# Designing a nanobody against a Bacteroidales DUF4376 protein

The nanobody in this study covers a patch made of the target's N-terminal strand, another short strand and the loop that follows it. The target is a DUF4376 domain-containing protein from Bacteroidales, and the sequence used here may be just one of its domains. Every structure and binding effect below comes from computation, and however believable, none has been measured.

Target sequence: MNKAIYTERKTLVKYDDNRYMAYLNEEVIEDYVPEVRDGEEAPEPVTGYAYTGTEPDGGTLIASGDMSRDSLINGIIRSRYSQTEEDAIKTHQIELFKNPDIAKAGDYEAEWEAFNAFRTEAIATVDRWLE

Starting nanobody: EVQLLESGGGLVQPGGSLRLSCAASGRTVSELTMGWFRQAPGKGREFVATIQNIGGTTYYGDSVKGRFTISRDNSKNTAYLQMNSLRAEDTAVYYCAADEAYPVNPANRYLYDYWGQGTQVTVSS

Folding the sequences together gives this model.
Amino acid sequence: MNKAIYTERKTLVKYDDNRYMAYLNEEVIEDYVPEVRDGEEAPEPVTGYAYTGTEPDGGTLIASGDMSRDSLINGIIRSRYSQTEEDAIKTHQIELFKNPDIAKAGDYEAEWEAFNAFRTEAIATVDRWLE
Amino acid sequence: EVQLLESGGGLVQPGGSLRLSCAASGRTVSELTMGWFRQAPGKGREFVATIQNIGGTTYYGDSVKGRFTISRDNSKNTAYLQMNSLRAEDTAVYYCAADEAYPVNPANRYLYDYWGQGTQVTVSS
């Protein structure tokens, strides 16, 4: 995963017919002082925005055919979880509900918490983009 | 959460050597990009060295290249900064830094989420 910082908030850019470059895992740095060229005066602090992703610029390629809310959310989720992985995580919750004392209960709780946190953040990110 | 604890600072004569250590907890150092920055009195925080989380690629600031070596020991969960041929201008508080990602500009301190408390290095005759 690559991490980059910018002086303006990035959202998403169309990459091709079926993909967008999305800027995910946003971290806000309130007193960011950008590096300057040799001999230049240091600029005043500004708000910086850092993104972590699979691509060299800190972006992540997501599969989406359009900018609809559900398509973008699914594209973000699929960038980390396959449909098969999501189905397994949900099935493990059903097993845990039926038998809370299984040996893997802690593992199933942890994987659900991680998946749900990622999904919740994906929804919040897309809702912010489409405001 | 990742926690970092520096050690090994002290007083040393010009031309001497010193090794700084940064013990990590919460994550293994093989999963982290580890870096060293320094801050001299009245100056901003300067990039010293980094070792990337994947591949172990190292980068050095121009002022220390050839004299300092960054390394890590996964068995001790610790990063090291070997400082040789020390000069008066190397006098600073040295900070260990870490990130879970690959900073695209390893010299940019704002790309590192985790920081130690710092350890003083003084180079004086």

Residues are numbered sequentially along each chain, with no antibody numbering scheme. The starting nanobody reaches the target through its CDR3 loop, using residues between D99 and D113. Each design mutates the parent sequence, meaning the best one found up to that point.

Design 1. What does N105I do to a polar contact? In the parent sequence, N105 of CDR3 hydrogen bonds to the target's E35, a bond that an isoleucine side chain cannot make. Prediction: the design ranks better, and N105I is carried forward. I105 has no persistent contact with the target, so the contacts do not explain the gain. The bond to E35 appears to be dispensable.

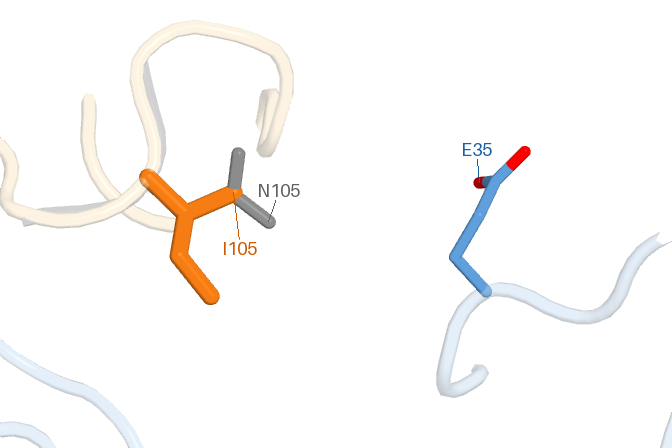
N105I beside the target's E35, with the old side chain in gray, the new one in orange and target residues in blue. In every panel, a dashed line is a polar contact in that particular model; the discussion ignores those that don't recur across predictions.

Design 2. How does N108R fare? The nanobody's N108 hydrogen bonds to Y32 in the target's loop, and arginine is much longer and positively charged. Prediction: binding is far weaker, so the parent sequence stays. The complex cannot be modelled reliably, which leaves no new contacts to inspect. One possibility is that the spot beside Y32 suits a short polar group and cannot accommodate arginine.

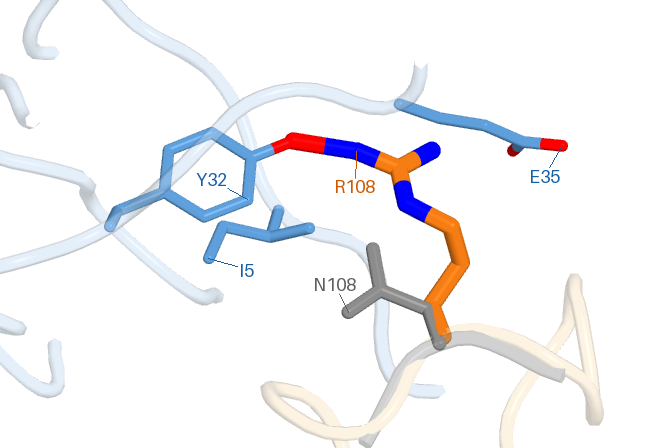
N108R with the target's I5, Y32 and E35.

Design 3. What happens when Y110F removes a hydroxyl group? Y110 of CDR3 rests against the target's I29, Y32 and V33 and hydrogen bonds to the backbone of V33. Prediction: binding is essentially unchanged, and the mutation is not adopted. F110 still lies against Y32 and V33, though it loses the hydrogen bond and the I29 contact. This suggests that the ring supplies most of what tyrosine contributes here.

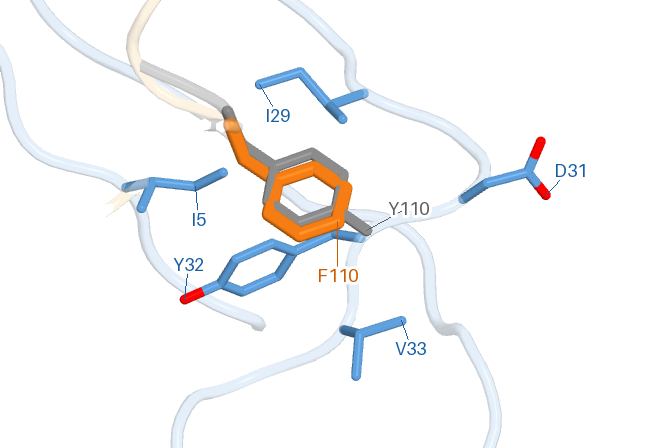
Y110F among the target's I5, I29, D31, Y32 and V33.

Design 4. What is the effect of Y102N? The nanobody's Y102 uses its backbone to hydrogen bond with the backbone of the target's M1 and K3, much as neighboring strands pair in a sheet. Prediction: this design binds better and becomes the parent sequence. N102 makes the same backbone bonds, while nearby A101 loses its contact with K3. The pairing evidently does not need an aromatic side chain, but the contacts leave open why asparagine is preferred.

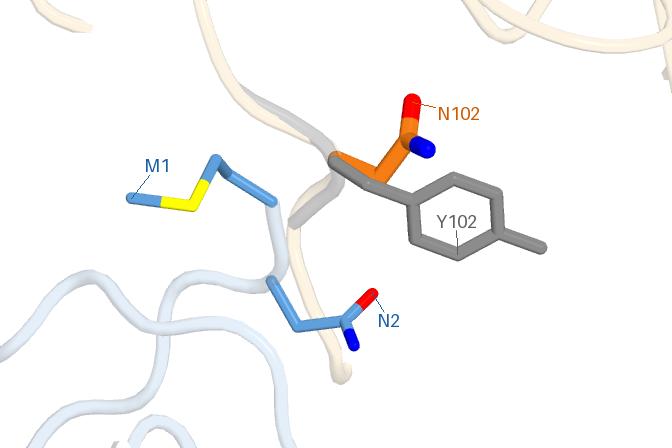
Y102N next to the target's M1 and N2.

Design 5. How do I54T/A101F/A107I act together? A101 in CDR3 touches the target's M1, while I54 in CDR2 and A107 in CDR3 have no lasting contact with the target. Prediction: the combination ranks worse and is dropped. F101 reaches M1, K3 and T52, I107 just grazes E35, and T54 stays out of contact. The nanobody's D99 also stops nestling against K3. The larger side chains reach more of the target without a net benefit, and this design alone cannot tell us which mutation is responsible.

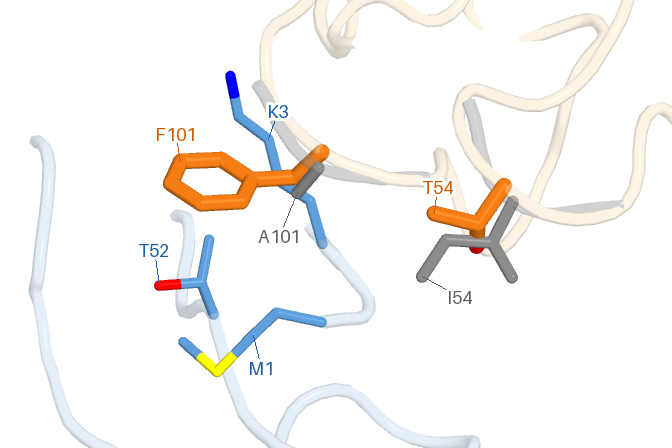
A101F and I54T, shown with the target's M1, K3 and T52.

Design 6. What comes of N102I/P103Y/L111E? In the parent sequence, N102 pairs with the backbone of the target's M1 and K3, P103 brushes K3, and L111 lies against K3, A4 and I5. Prediction: binding is much weaker, and none of the mutations is kept. No trustworthy binding arrangement emerges. Placing a charge against nonpolar A4 and I5 could be costly, as could replacing a proline that may shape the loop, but the effects cannot be separated.

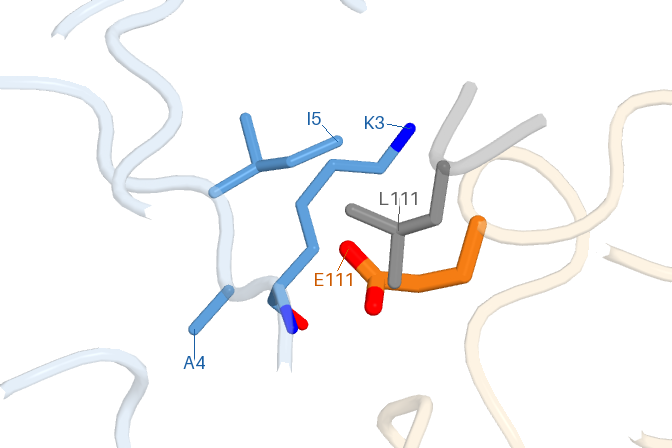
L111E beside the target's K3, A4 and I5.

Design 7. Where does D99N/N102G/L111I lead? The nanobody's D99 sits against the target's K3 and forms a salt bridge with it. N102 supplies backbone pairing with M1 and K3, and L111 covers K3, A4 and I5. Prediction: the design ranks far worse and is set aside. Its position on the target is too uncertain to read contacts from. Asparagine removes a negative charge, glycine loosens the backbone and isoleucine branches close to the main chain, so any of them might unsettle the grip on K3.

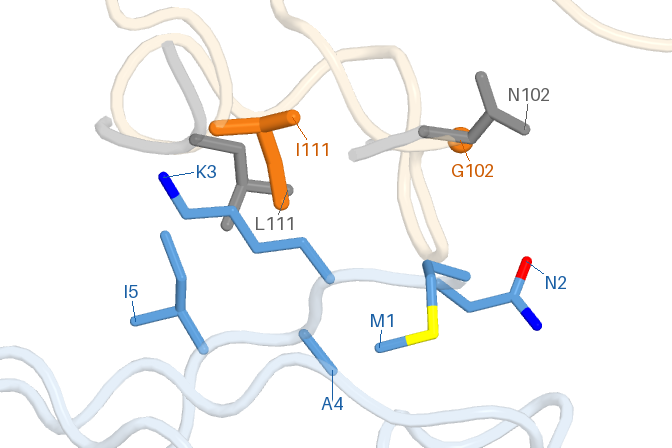
L111I and N102G along the target's M1 through I5.

Design 8. How does the interface respond to D99E/N102S/V104E? D99 forms its salt bridge with the target's K3, and N102 pairs with the backbone of M1 and K3. The nanobody's V104 also bonds to the K3 backbone, with its side chain against K3 and A4. Prediction: this one binds worse, leaving the parent sequence in place. The salt bridge and backbone bonds all survive, but E104 keeps only the A4 side of valine's packing. Glutamate may be a poor match for this spot, though the other two mutations could share the blame.

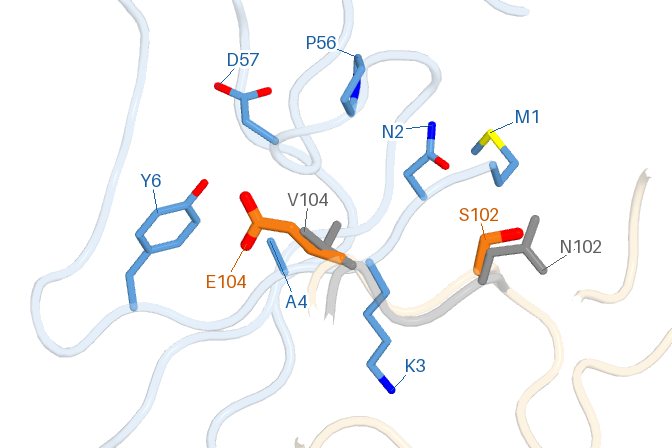
V104E and N102S near the target's M1 through A4, Y6, P56 and D57.

Design 9. What does N108S/Y110A/L111Y do to this stretch of CDR3? N108 hydrogen bonds to the target's Y32. Y110 contacts I29, Y32 and the backbone of V33, and L111 rests on K3, A4 and I5. Prediction: binding is far weaker, and the design is discarded. The modelling does not settle on a dependable complex. Losing the ring at 110 and crowding position 111 are both plausible causes, and a contribution from the serine cannot be excluded.

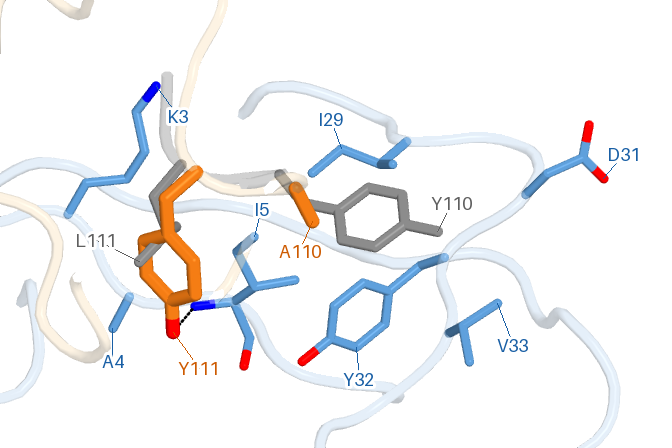
L111Y and Y110A with the target's K3, A4, I5, I29, D31, Y32 and V33.

Design 10. What does A101F do on its own? The small A101 side chain in CDR3 touches only the target's M1. Prediction: the design ranks about level with the parent sequence, which is retained. F101 again spreads over M1, K3 and T52, so a wider contact need not bring an advantage. The setback in design 5 therefore probably involves I54T, A107I or the way the mutations combine.

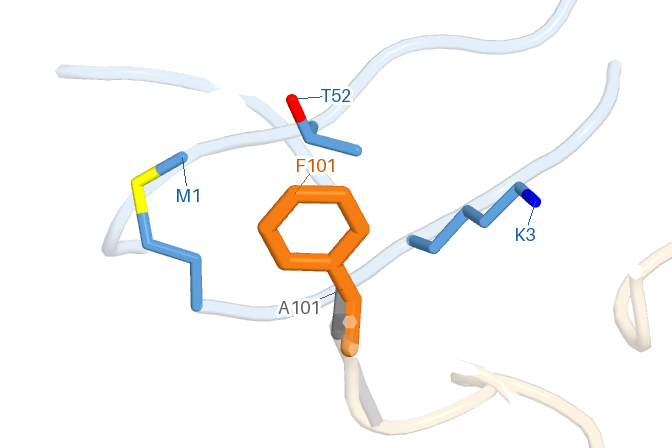
A101F with the target's M1, K3 and T52.

Design 11. How does V104T compare with the parent sequence? The nanobody's V104 bonds to the backbone of the target's K3 and sits against K3 and A4. Threonine has nearly the same shape, with a hydroxyl replacing a methyl. Prediction: there is little change in binding, and valine stays. T104 preserves these contacts and adds a side-chain hydrogen bond to the K3 backbone. The new bond may only repay the cost of taking the hydroxyl out of water.

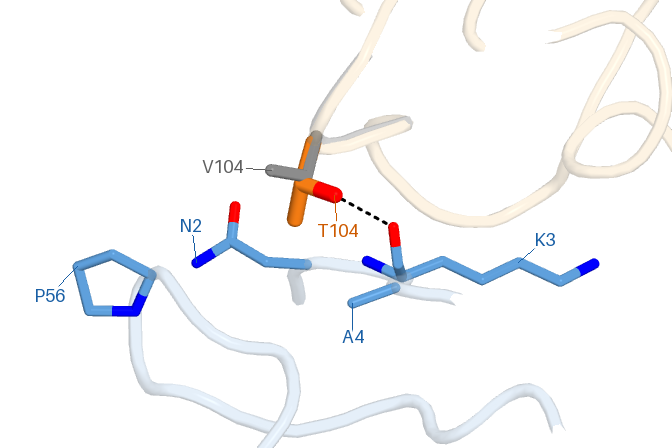
V104T beside the target's N2, K3, A4 and P56.

Design 12. What follows from D99Q/L111P/D113W? The nanobody's D99 and D113 both form salt bridges with the target's K3, although D113 also lies near the similarly charged E27. L111 contacts K3, A4 and I5. Prediction: the design binds far worse and is not kept. No reliable bound structure is obtained. The likely explanation is that K3 loses both acidic partners while proline constrains the loop, though no single mutation can be singled out.

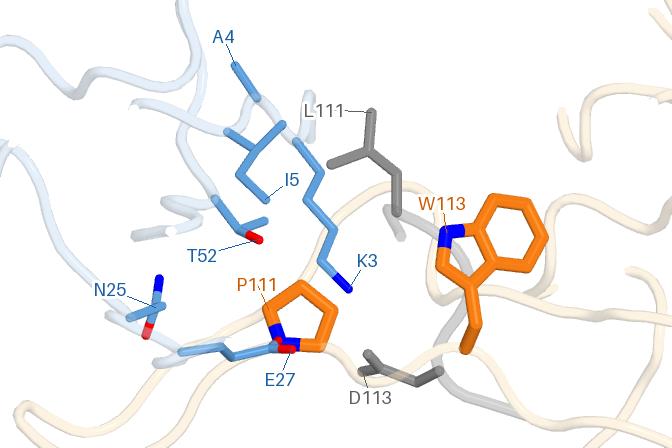
L111P and D113W laid onto the parent sequence's pose, with the target's K3, A4, I5, N25, E27 and T52.

Design 13. What is the result of A101F/N108D/L111A? In CDR3, A101 touches the target's M1, N108 hydrogen bonds to Y32, and L111 lies against K3, A4 and I5. Prediction: binding is stronger, and all three mutations enter the parent sequence. F101 covers M1, K3 and T52, while D108 keeps the bond to Y32 and now also presses against it. A111 gives up leucine's packing but hydrogen bonds to K3 through its backbone. Elsewhere, V104 gains contact with the target's D57, and D113 is no longer close to E27. D99 loses its packing against K3 while keeping the salt bridge, and Y110 loses its bond to V33. The loop may be settling into a more comfortable fit. Since A101F alone was neutral, the gain probably involves N108D, L111A or the combination.

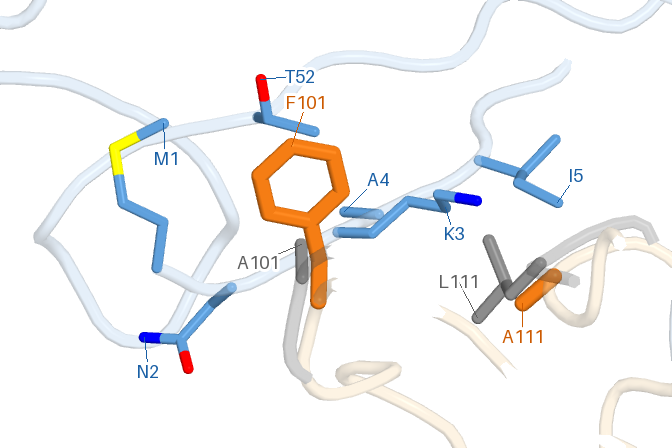
A101F and L111A with the target's M1 through I5 and T52.

Design 14. What happens with Y110Q? The nanobody's Y110 now lies against the target's I29, Y32 and V33, and glutamine replaces its ring with a flexible polar chain. Prediction: the design ranks much worse, so tyrosine remains. Q110 hydrogen bonds to the backbone of D31 and V33, but its packing shrinks to Y32 alone. Given that phenylalanine was tolerated in design 3, this patch seems to value a broad aromatic surface above added hydrogen bonds.

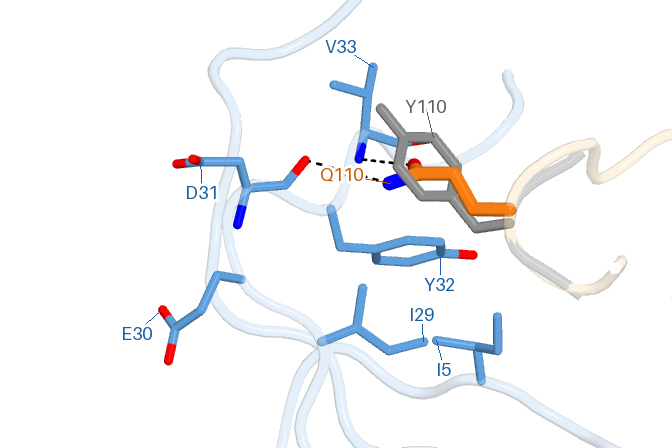
Y110Q among the target's I5, I29, E30, D31, Y32 and V33.

Design 15. How does D99G affect the complex? D99 of CDR3 forms a salt bridge with the target's K3, and glycine has no side chain. Prediction: binding is weaker, and D99 is retained. G99 makes no sustained contact, and the backbone bond from the nanobody's A111 to K3 disappears too. The aspartate probably helps hold the lysine in place for its other partners, although glycine's flexibility may also matter.

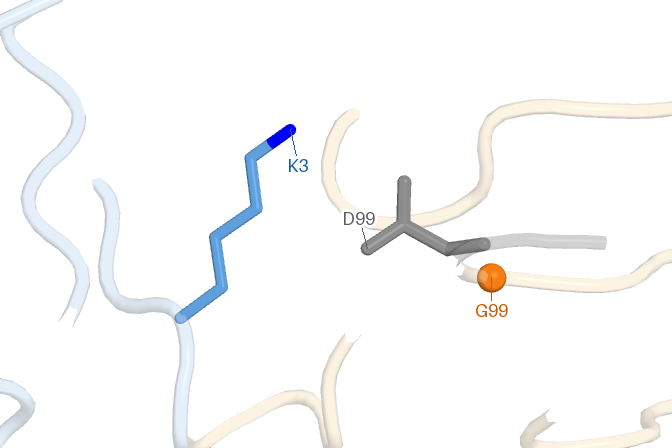
D99G and the target's K3.

Design 16. What do the leucines of F101L/N102L/A111L bring? F101 covers the target's M1, K3 and T52, N102 pairs with the backbone of M1 and K3, and A111 bonds to K3 through its backbone. Prediction: this design binds much worse, and the parent sequence stands. The nanobody cannot be placed on the target with any certainty. Leucine at 111 was compatible with earlier parents, so the trouble may lie at 101 or 102, or in the combination.

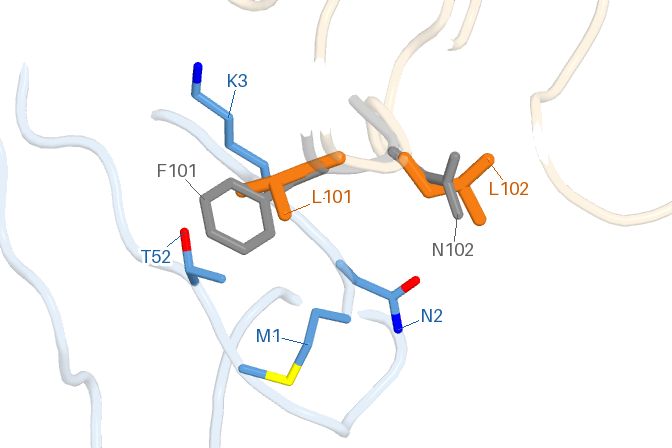
F101L and N102L with the target's M1, N2, K3 and T52.

The best design overall is design 13, which differs from the start by A101F/Y102N/N105I/N108D/L111A. It ranks far better than the starting nanobody, and its interface is predicted with confidence. That model also shows a salt bridge from the nanobody's R109 to the target's E35, and places framework residue D62 near the target's similarly charged D38.

Final nanobody: EVQLLESGGGLVQPGGSLRLSCAASGRTVSELTMGWFRQAPGKGREFVATIQNIGGTTYYGDSVKGRFTISRDNSKNTAYLQMNSLRAEDTAVYYCAADEFNPVIPADRYAYDYWGQGTQVTVSS

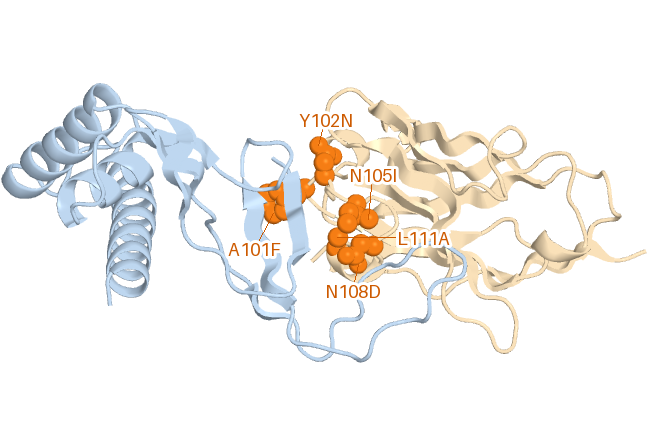
The whole final complex, with the target in pale blue, the nanobody in pale orange and side chains that differ from the start as orange spheres.

What does this target want from a binder? The predictions favor a CDR3 organized around the target's K3, with aspartates at 99 and 113 meeting its charge and the backbone at 102 and 104 pairing with the N-terminal strand. Asparagine is preferred to tyrosine at 102, and compact valine or threonine suits 104. On the target's I29, Y32 and V33, the predictions favor an aromatic ring at 110, with a short polar residue at 108 bonding to Y32. Isoleucine at 105 helps for reasons the contacts do not reveal. F101, D108 and A111 are favored as a set, with no benefit established for any one alone.

The changes to avoid, according to the predictions, are arginine at 108, glutamine in place of the ring at 110, and loss of the acid at 99. Changing several residues around K3 at once is usually unfavorable here, and an extra hydrogen bond or a wider contact does not by itself mean stronger predicted binding.